Mutating a minibinder against a Clostridium head-tail connector protein

The target was a head-tail connector protein from Clostridium.

Target sequence: MELKDIKEYLRLDPEDIDEDIAVSSFLSAAKSYIFTATGINTELYESLNNEAKELYNLAIKLLVSEWYSNRCVNAVHAAKLSFSLDAILTALETEYWRIKNESRNT

Starting minibinder sequence: SFSRETQKAAARAAIELAYSLFGKDLDKEETLKAVYEIMSSDDFSKGLFDNYRDAFEEVLENQ

Here is the predicted structure of the unmutated complex.
């Protein structure tokens, strides 16, 4: 998921670059948050099946939307934001371990 | 495939996000359209909404 995709979903004008640094920082923070919670980095993301990729992207959208609305660069307690986000991250962590175990067995 | 509980959690999250972006005065069909737009980022993501459709409808009916 790229900056232009996040801007589109936030309903920002693609030509308006005023908030690009902030939104890009939220995107990077969201990726780091998910990595800490699940073990999935951007490299492992490419090996996920489509269902898992979409859940990952949804988690990104949730985190970025919350932080953008609050305009808070240090708001990393996304689990406090929604019980649903925590369930998504738990499912993604389980998928990470499934992939890790499958890789070990091949 | 993820569990039914995970599917429902994804549905709740996407519906909450649709409300945040488009407002809470959406009816059921408007909500489903908004959620489809949010979840459809490219061609390989289009199937997730269709596969979870029952979970979305269950969550909306229990609101």
């Amino acid at each position: 998921m790229e900056l232009k995709d996040i801007k589109e979903y936030l309903r920002l004008d693609p030509e308006d670059i005023d908030e690009d640094i902030a939104v890009s920082s939220f995107l990077s923070a969201a990726k780091s948050y998910i990595f800490t919670a699940t073990g999935i980095n951007t490299e492992l993301y490419e090996s996920l099946n489509n269902e898992a990729k979409e859940l990952y992207n949804l988690a990104i959208k949730l985190l970025v939307s919350e932080w953008y609305s609050n305009r808070c660069v240090n708001a990393v307690h996304a689990a406090k934001l929604s019980f649903s986000l925590d369930a998504i991250l738990t499912a993604l962590e389980t998928e990470y371990w499934r992939i890790k175990n499958e890789s070990r067995n091949t | 495939s993820f569990s039914r509980e995970t599917q429902k959690a994804a549905a709740r999250a996407a519906i909450e996000l649709a409300y945040s972006l488009f407002g809470k005065d959406l009816d059921k069909e408007e909500t489903l359209k908004a959620v489809y737009e949010i979840m459809s980022s490219d061609d390989f993501s289009k199937g997730l909404f269709d596969n979870y459709r029952d979970a979305f409808e269950e969550v909306l009916e229990n609101q």

All structures and binding outcomes described here were computed predictions, and none was measured in an experiment.

The first mutant combined L21Q, L48I, N51R and E57D. Binder L21 had rested against target Y9 and binder L48 against target E54, while the other two had no steady partner. This mutant was predicted to bind more tightly and became the baseline. Q21 formed hydrogen bonds with target Y9 and R11, I48 added a backbone hydrogen bond to target E54 and reached L55, and R51 lay against target E51. Arginine plausibly suited this acidic patch, though no single mutation could be credited.

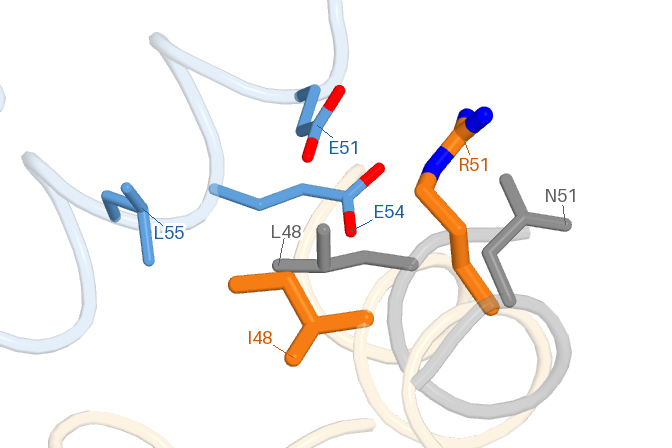
Binder L48I and N51R beside target E51, E54 and L55, with old side chains in gray, new ones in orange and target residues in blue. Each close-up shows one of several predicted models, with close polar atoms joined by dashes; a bond that most other predictions lack is treated as absent in the text.

Next came F2Y, L17F and Y52R. Binder F2 had nestled among target E51, A52, L55, A91 and E95, L17 had touched target Y9 and L62, and Y52 had hydrogen-bonded to target E51. The mutant was predicted to bind far more weakly. It could not be placed reliably on the target, so contacts offered no explanation, although the bulkier side chains at 2 and 17 may have fitted poorly.

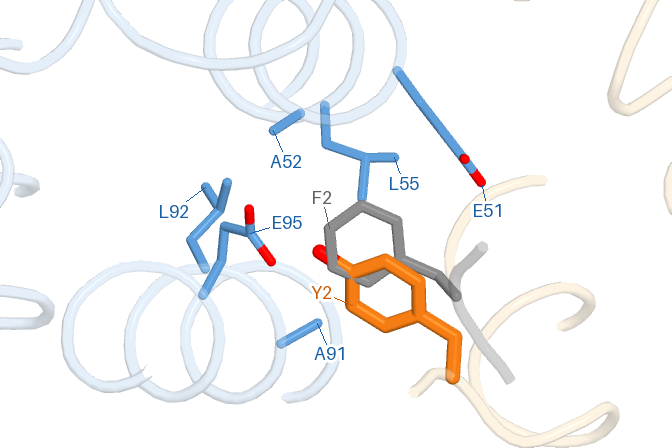
Binder F2Y, overlaid on the baseline pose, near target E51, A52, L55 and A91.

A13V, F22Y and S40T were tried together. In the binder's first helix, A13 had touched target L62 and F22 had grazed target R11; S40 had no lasting contact. The resulting design was predicted to bind more tightly, and all three mutations were carried forward. V13 reached target L58 and I88 as well as L62, and Y22 hydrogen-bonded to target R11. Valine probably filled a hydrophobic space better than alanine, though its effect was not isolated.

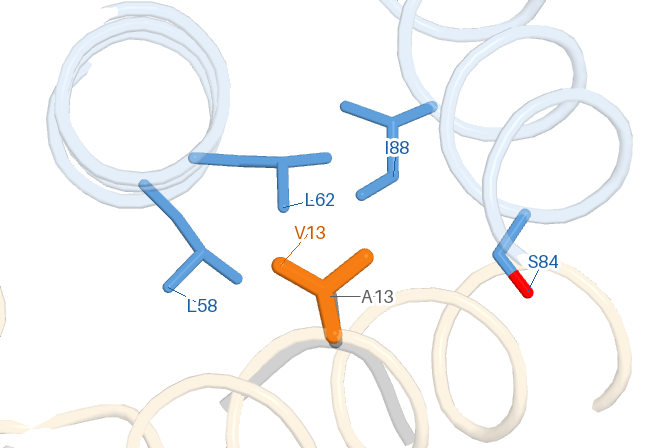
Binder A13V among target L58, L62, S84 and I88.

The fourth mutant carried F2M, R12L, V13A and Q21E. Binder F2 and V13 had occupied their largely hydrophobic sites, R12 had brushed target S84, and Q21 had hydrogen-bonded to target R11. Predicted to bind more weakly, the mutant was set aside. M2 lost target A91 and A13 lost target L58 and I88, while E21 made a salt bridge with target R11. The lost nonpolar packing seemed to outweigh the new charge pair.

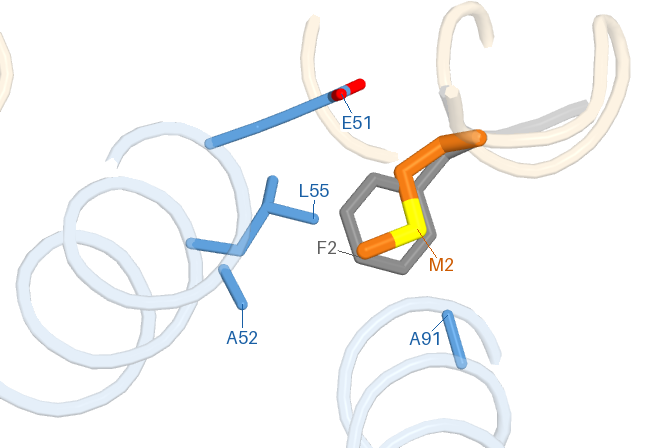
Binder F2M beside target E51, A52, L55 and A91.

Y22F, S45L and K46Y followed. Binder Y22 and S45 had hydrogen-bonded to target R11 and K61, respectively, and K46 had lightly touched target E54. This combination was predicted to bind more weakly than the baseline. None of the new residues found a steady partner, and binder F44 came away from target M1 and D5. Removing the two hydroxyl groups, or disturbing the loop around S45, may have been responsible.

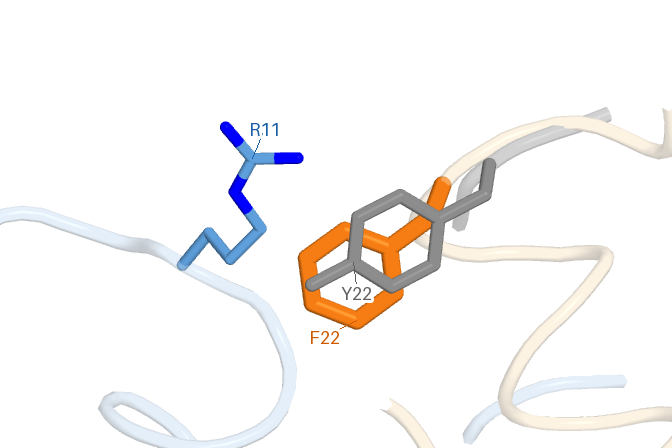
Binder Y22F near target R11.

Another mutant introduced A10W, F44H and Y52W. Binder A10 had skimmed target L55, L58 and I88, F44 had lain against target M1, D5 and N57, and Y52 had bonded to target E51. It was predicted to bind much more weakly. W10 packed against target L55 and L58 and W52 kept the hydrogen bond, but H44 moved to target N50, and binder D42 and S45 let go of target K61. Either the more polar histidine or the added tryptophan bulk could have displaced the loop.

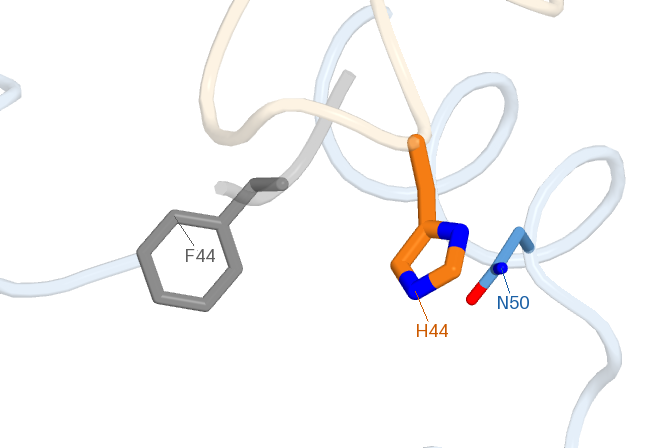
Binder F44H near target N50, with the baseline overlaid on the mutant's pose.

K24D and S41D placed aspartates in a binder loop and the second helix, where neither old residue had held a steady contact. The pair was predicted to bind more tightly and became the new baseline. Neither aspartate engaged the target, and binder Y22 even lost its hydrogen bond to target R11, so the contacts did not explain the gain. Longer-range electrostatics or an effect on the binder's own shape remained possibilities.

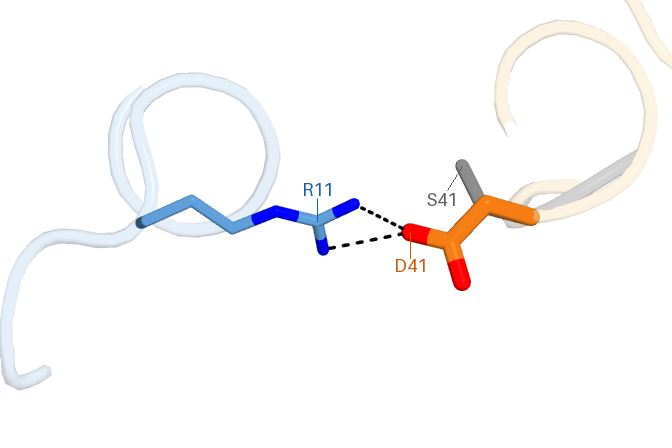
Binder S41D shown with target R11.

The eighth mutant contained R12W, F44W and R51E. Binder R12 had grazed target L81 and S84, F44 had sat by target M1, D5 and N57, and R51 had formed a salt bridge with target E54. With these mutations, the design was predicted to bind far more weakly. W12 stayed peripheral, W44 shifted to target N50, K53 and E54, and the new glutamate lay close to the target's own E51. Charge repulsion and an oversized ring were both plausible causes.

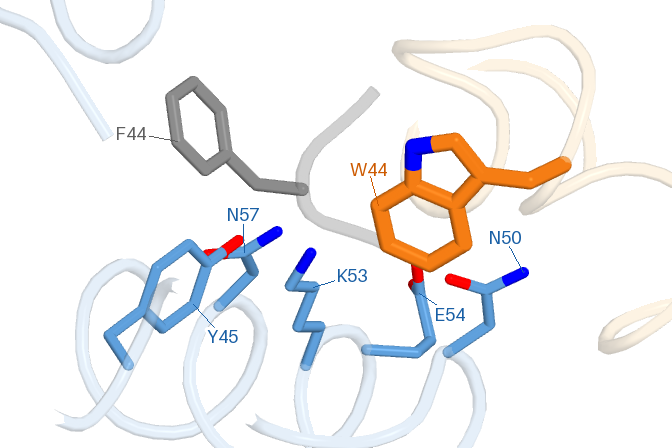
Binder F44W near target N50, K53 and E54, with the baseline overlaid on the mutant's pose.

D42E, F44Y, R51Y and Y52E altered the binder's loop and third helix. D42 and R51 had made salt bridges with target K61 and E54, F44 had covered target M1, D5 and N57, and Y52 had touched target E51 and L55. This mutant was predicted to bind much more weakly. No dependable arrangement of the complex emerged, leaving the cause uncertain, but trading positive charge for negative near the target's glutamates was probably unfavorable.

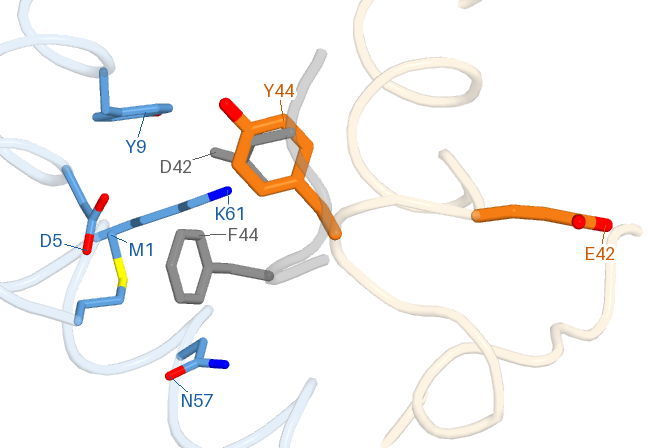
Binder F44Y and D42E, overlaid on the baseline pose, near target M1, D5, N57 and K61.

E16N, I48M and R51H came next. Binder E16 had leaned on target L81, I48 on target E54 and L58, and R51 on target E51 and E54. Compared with the baseline, the mutant was predicted to bind far more weakly. N16 kept its partner, M48 exchanged target L58 for E51 and L55, and H51 had no steady contact. The salt bridges from binder positions 42 and 51 both disappeared, and a shorter, mostly neutral histidine was probably a poor substitute for arginine.

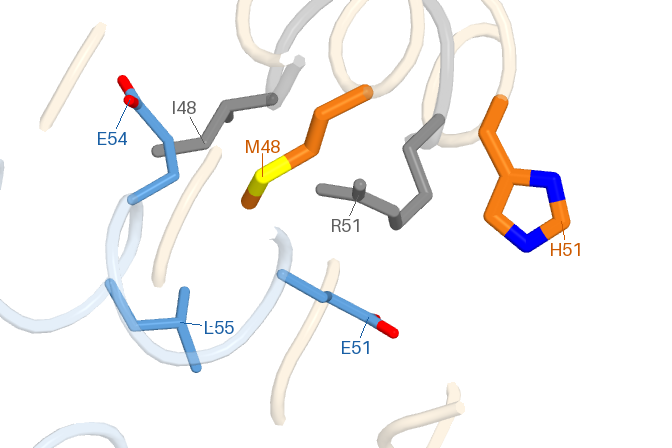
Binder I48M and R51H near target E51, E54 and L55, with the baseline overlaid on the mutant's pose.

A9K was paired with F44L. Binder A9 had touched target S84, and F44 had held its site at target M1, D5 and N57. The double mutant was predicted to bind much more weakly. K9 additionally reached target A87, but L44 moved to target N50, K53 and E54, and the loop's bonds to target K61 were lost. The similar shifts with histidine, tryptophan and leucine suggested that phenylalanine's shape mattered, beyond its hydrophobicity.

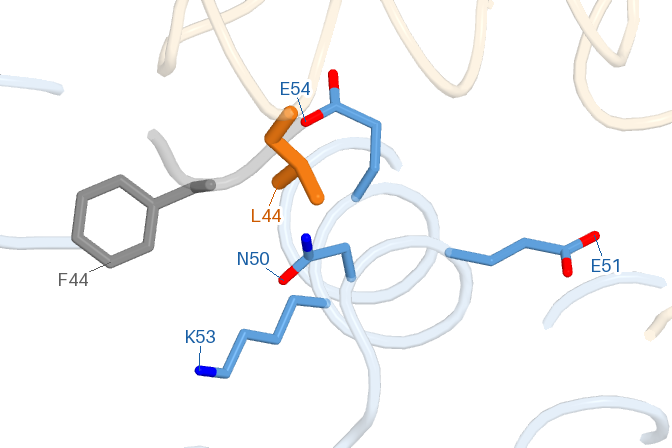
Binder F44L near target N50, K53 and E54, with the baseline overlaid on the mutant's pose.

The twelfth mutant combined S45Y, R51K and R53K. Binder S45 had hydrogen-bonded to target K61, R51 had paired with target E54, and R53 had no regular partner. It was predicted to bind far more weakly. Y45 lay against target N50 and E54, K51 paired with target E51 instead, and binder D42 lost its salt bridge. Tyrosine may have been too large for serine's place, although the changed pairing at 51 could also have contributed.

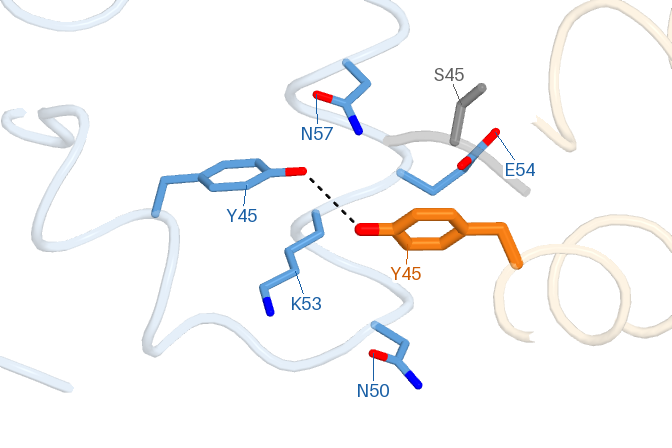
Binder S45Y near target N50 and E54, with the baseline overlaid on the mutant's pose.

V13G and E16N both lay in the binder's first helix, where V13 had contacted target L58, L62 and I88, and E16 target L81. Together they gave a design predicted to bind much more weakly. G13 made only a backbone hydrogen bond to target S84, and N16 just brushed target K80 and S84. Glycine removed the hydrophobic side chain and also tends to destabilize helices, making it a likely contributor.

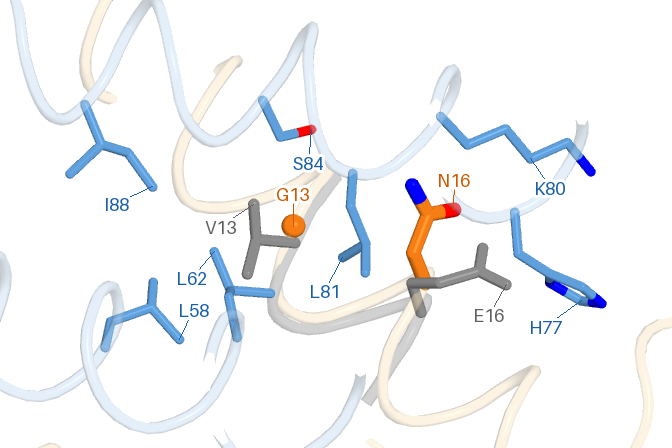
Binder V13G and E16N with target L58, L62, L81, S84 and I88.

L17R and Y52F were then tested. Binder L17 had packed against target K61 and L62, and Y52 had hydrogen-bonded to target E51. The mutant was predicted to bind far more weakly, and its position on the target was too uncertain to read contacts from. Arginine may have been repelled by target K61, while phenylalanine lacked tyrosine's hydrogen-bonding hydroxyl.

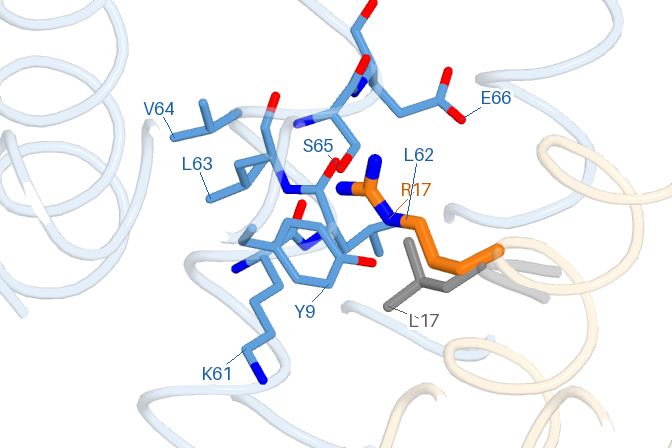
Binder L17R, overlaid on the baseline pose, near target Y9, K61 and L62.

R12Q and D42N replaced two charged binder residues. R12 had only skimmed target L81 and S84, whereas D42 had formed the salt bridge with target K61. This design was predicted to bind much more weakly. Q12 settled against target S84, but N42 had no stable partner, and binder M39 and F44 lost packing. The charge at 42 probably helped hold the surrounding loop in place.

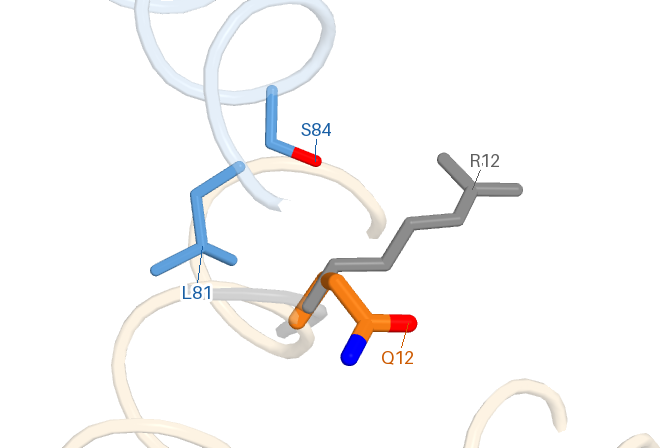
Binder R12Q beside target L81 and S84.

F2Q, E16L and K46G were introduced together. Binder F2 had rested on target E51, A52, L55 and A91, E16 had touched target L81, and K46 had grazed target E54. The mutant was predicted to bind far more weakly. Without a trustworthy model of the complex the cause stayed open, though losing the aromatic ring or loosening the loop with glycine could each have hurt.

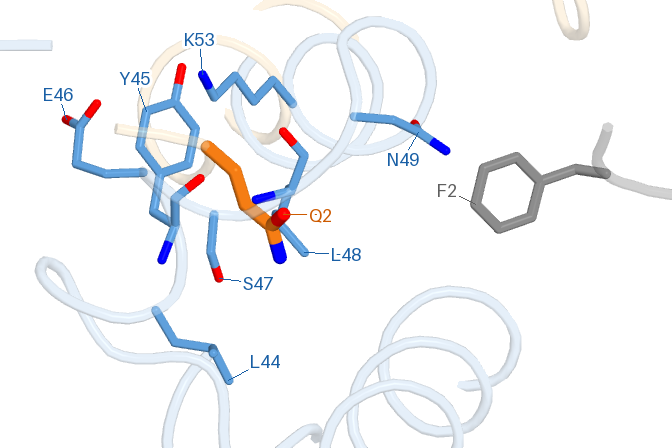
Binder F2Q, overlaid on the baseline pose, with target residues L44 to N49 and K53.

The best design overall was the seventh mutant, which had accumulated A13V, L21Q, F22Y, K24D, S40T, S41D, L48I, N51R and E57D. It had a confidently modelled interface and was predicted to bind far more tightly than the starting design.

Final sequence: SFSRETQKAAARVAIELAYSQYGDDLDKEETLKAVYEIMTDDDFSKGIFDRYRDAFDEVLENQ

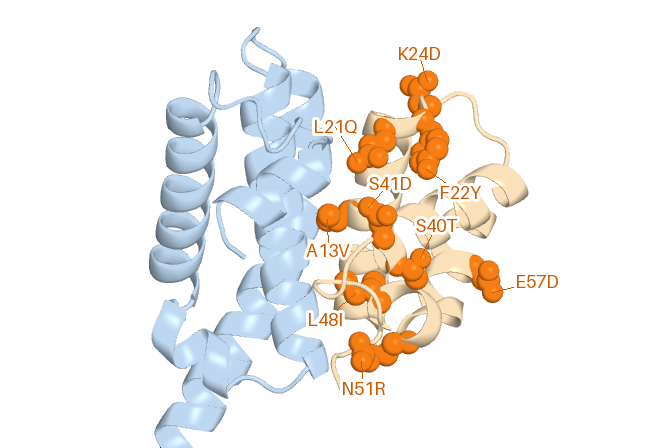
The whole final complex, with the target in pale blue, the binder in pale orange and side chains that differ from the start as orange spheres.

Because mutations always came in groups, the lessons for individual positions remained inferences. The predictions favored nonpolar side chains along the target's helices: binder F2 against target A52, L55 and A91, V13 against target L58, L62 and I88, L17 against target K61 and L62, and M39 and I48 against target L58. In the binder's loop, they favored phenylalanine at 44 for target M1, D5 and N57, flanked by an acidic D42 and a small, hydrogen-bonding S45 for target K61. Opposite target E51 and E54, they favored arginine at 51 and a hydrogen-bonding tyrosine at 52. Aspartates at binder positions 24 and 41 helped as a pair without steady contacts.

The predictions went against designs that shrank V13, replaced F2 or F44, neutralized D42 or put a bulky residue at 45. They also went against designs that placed like charges opposite the target's glutamates or its K61.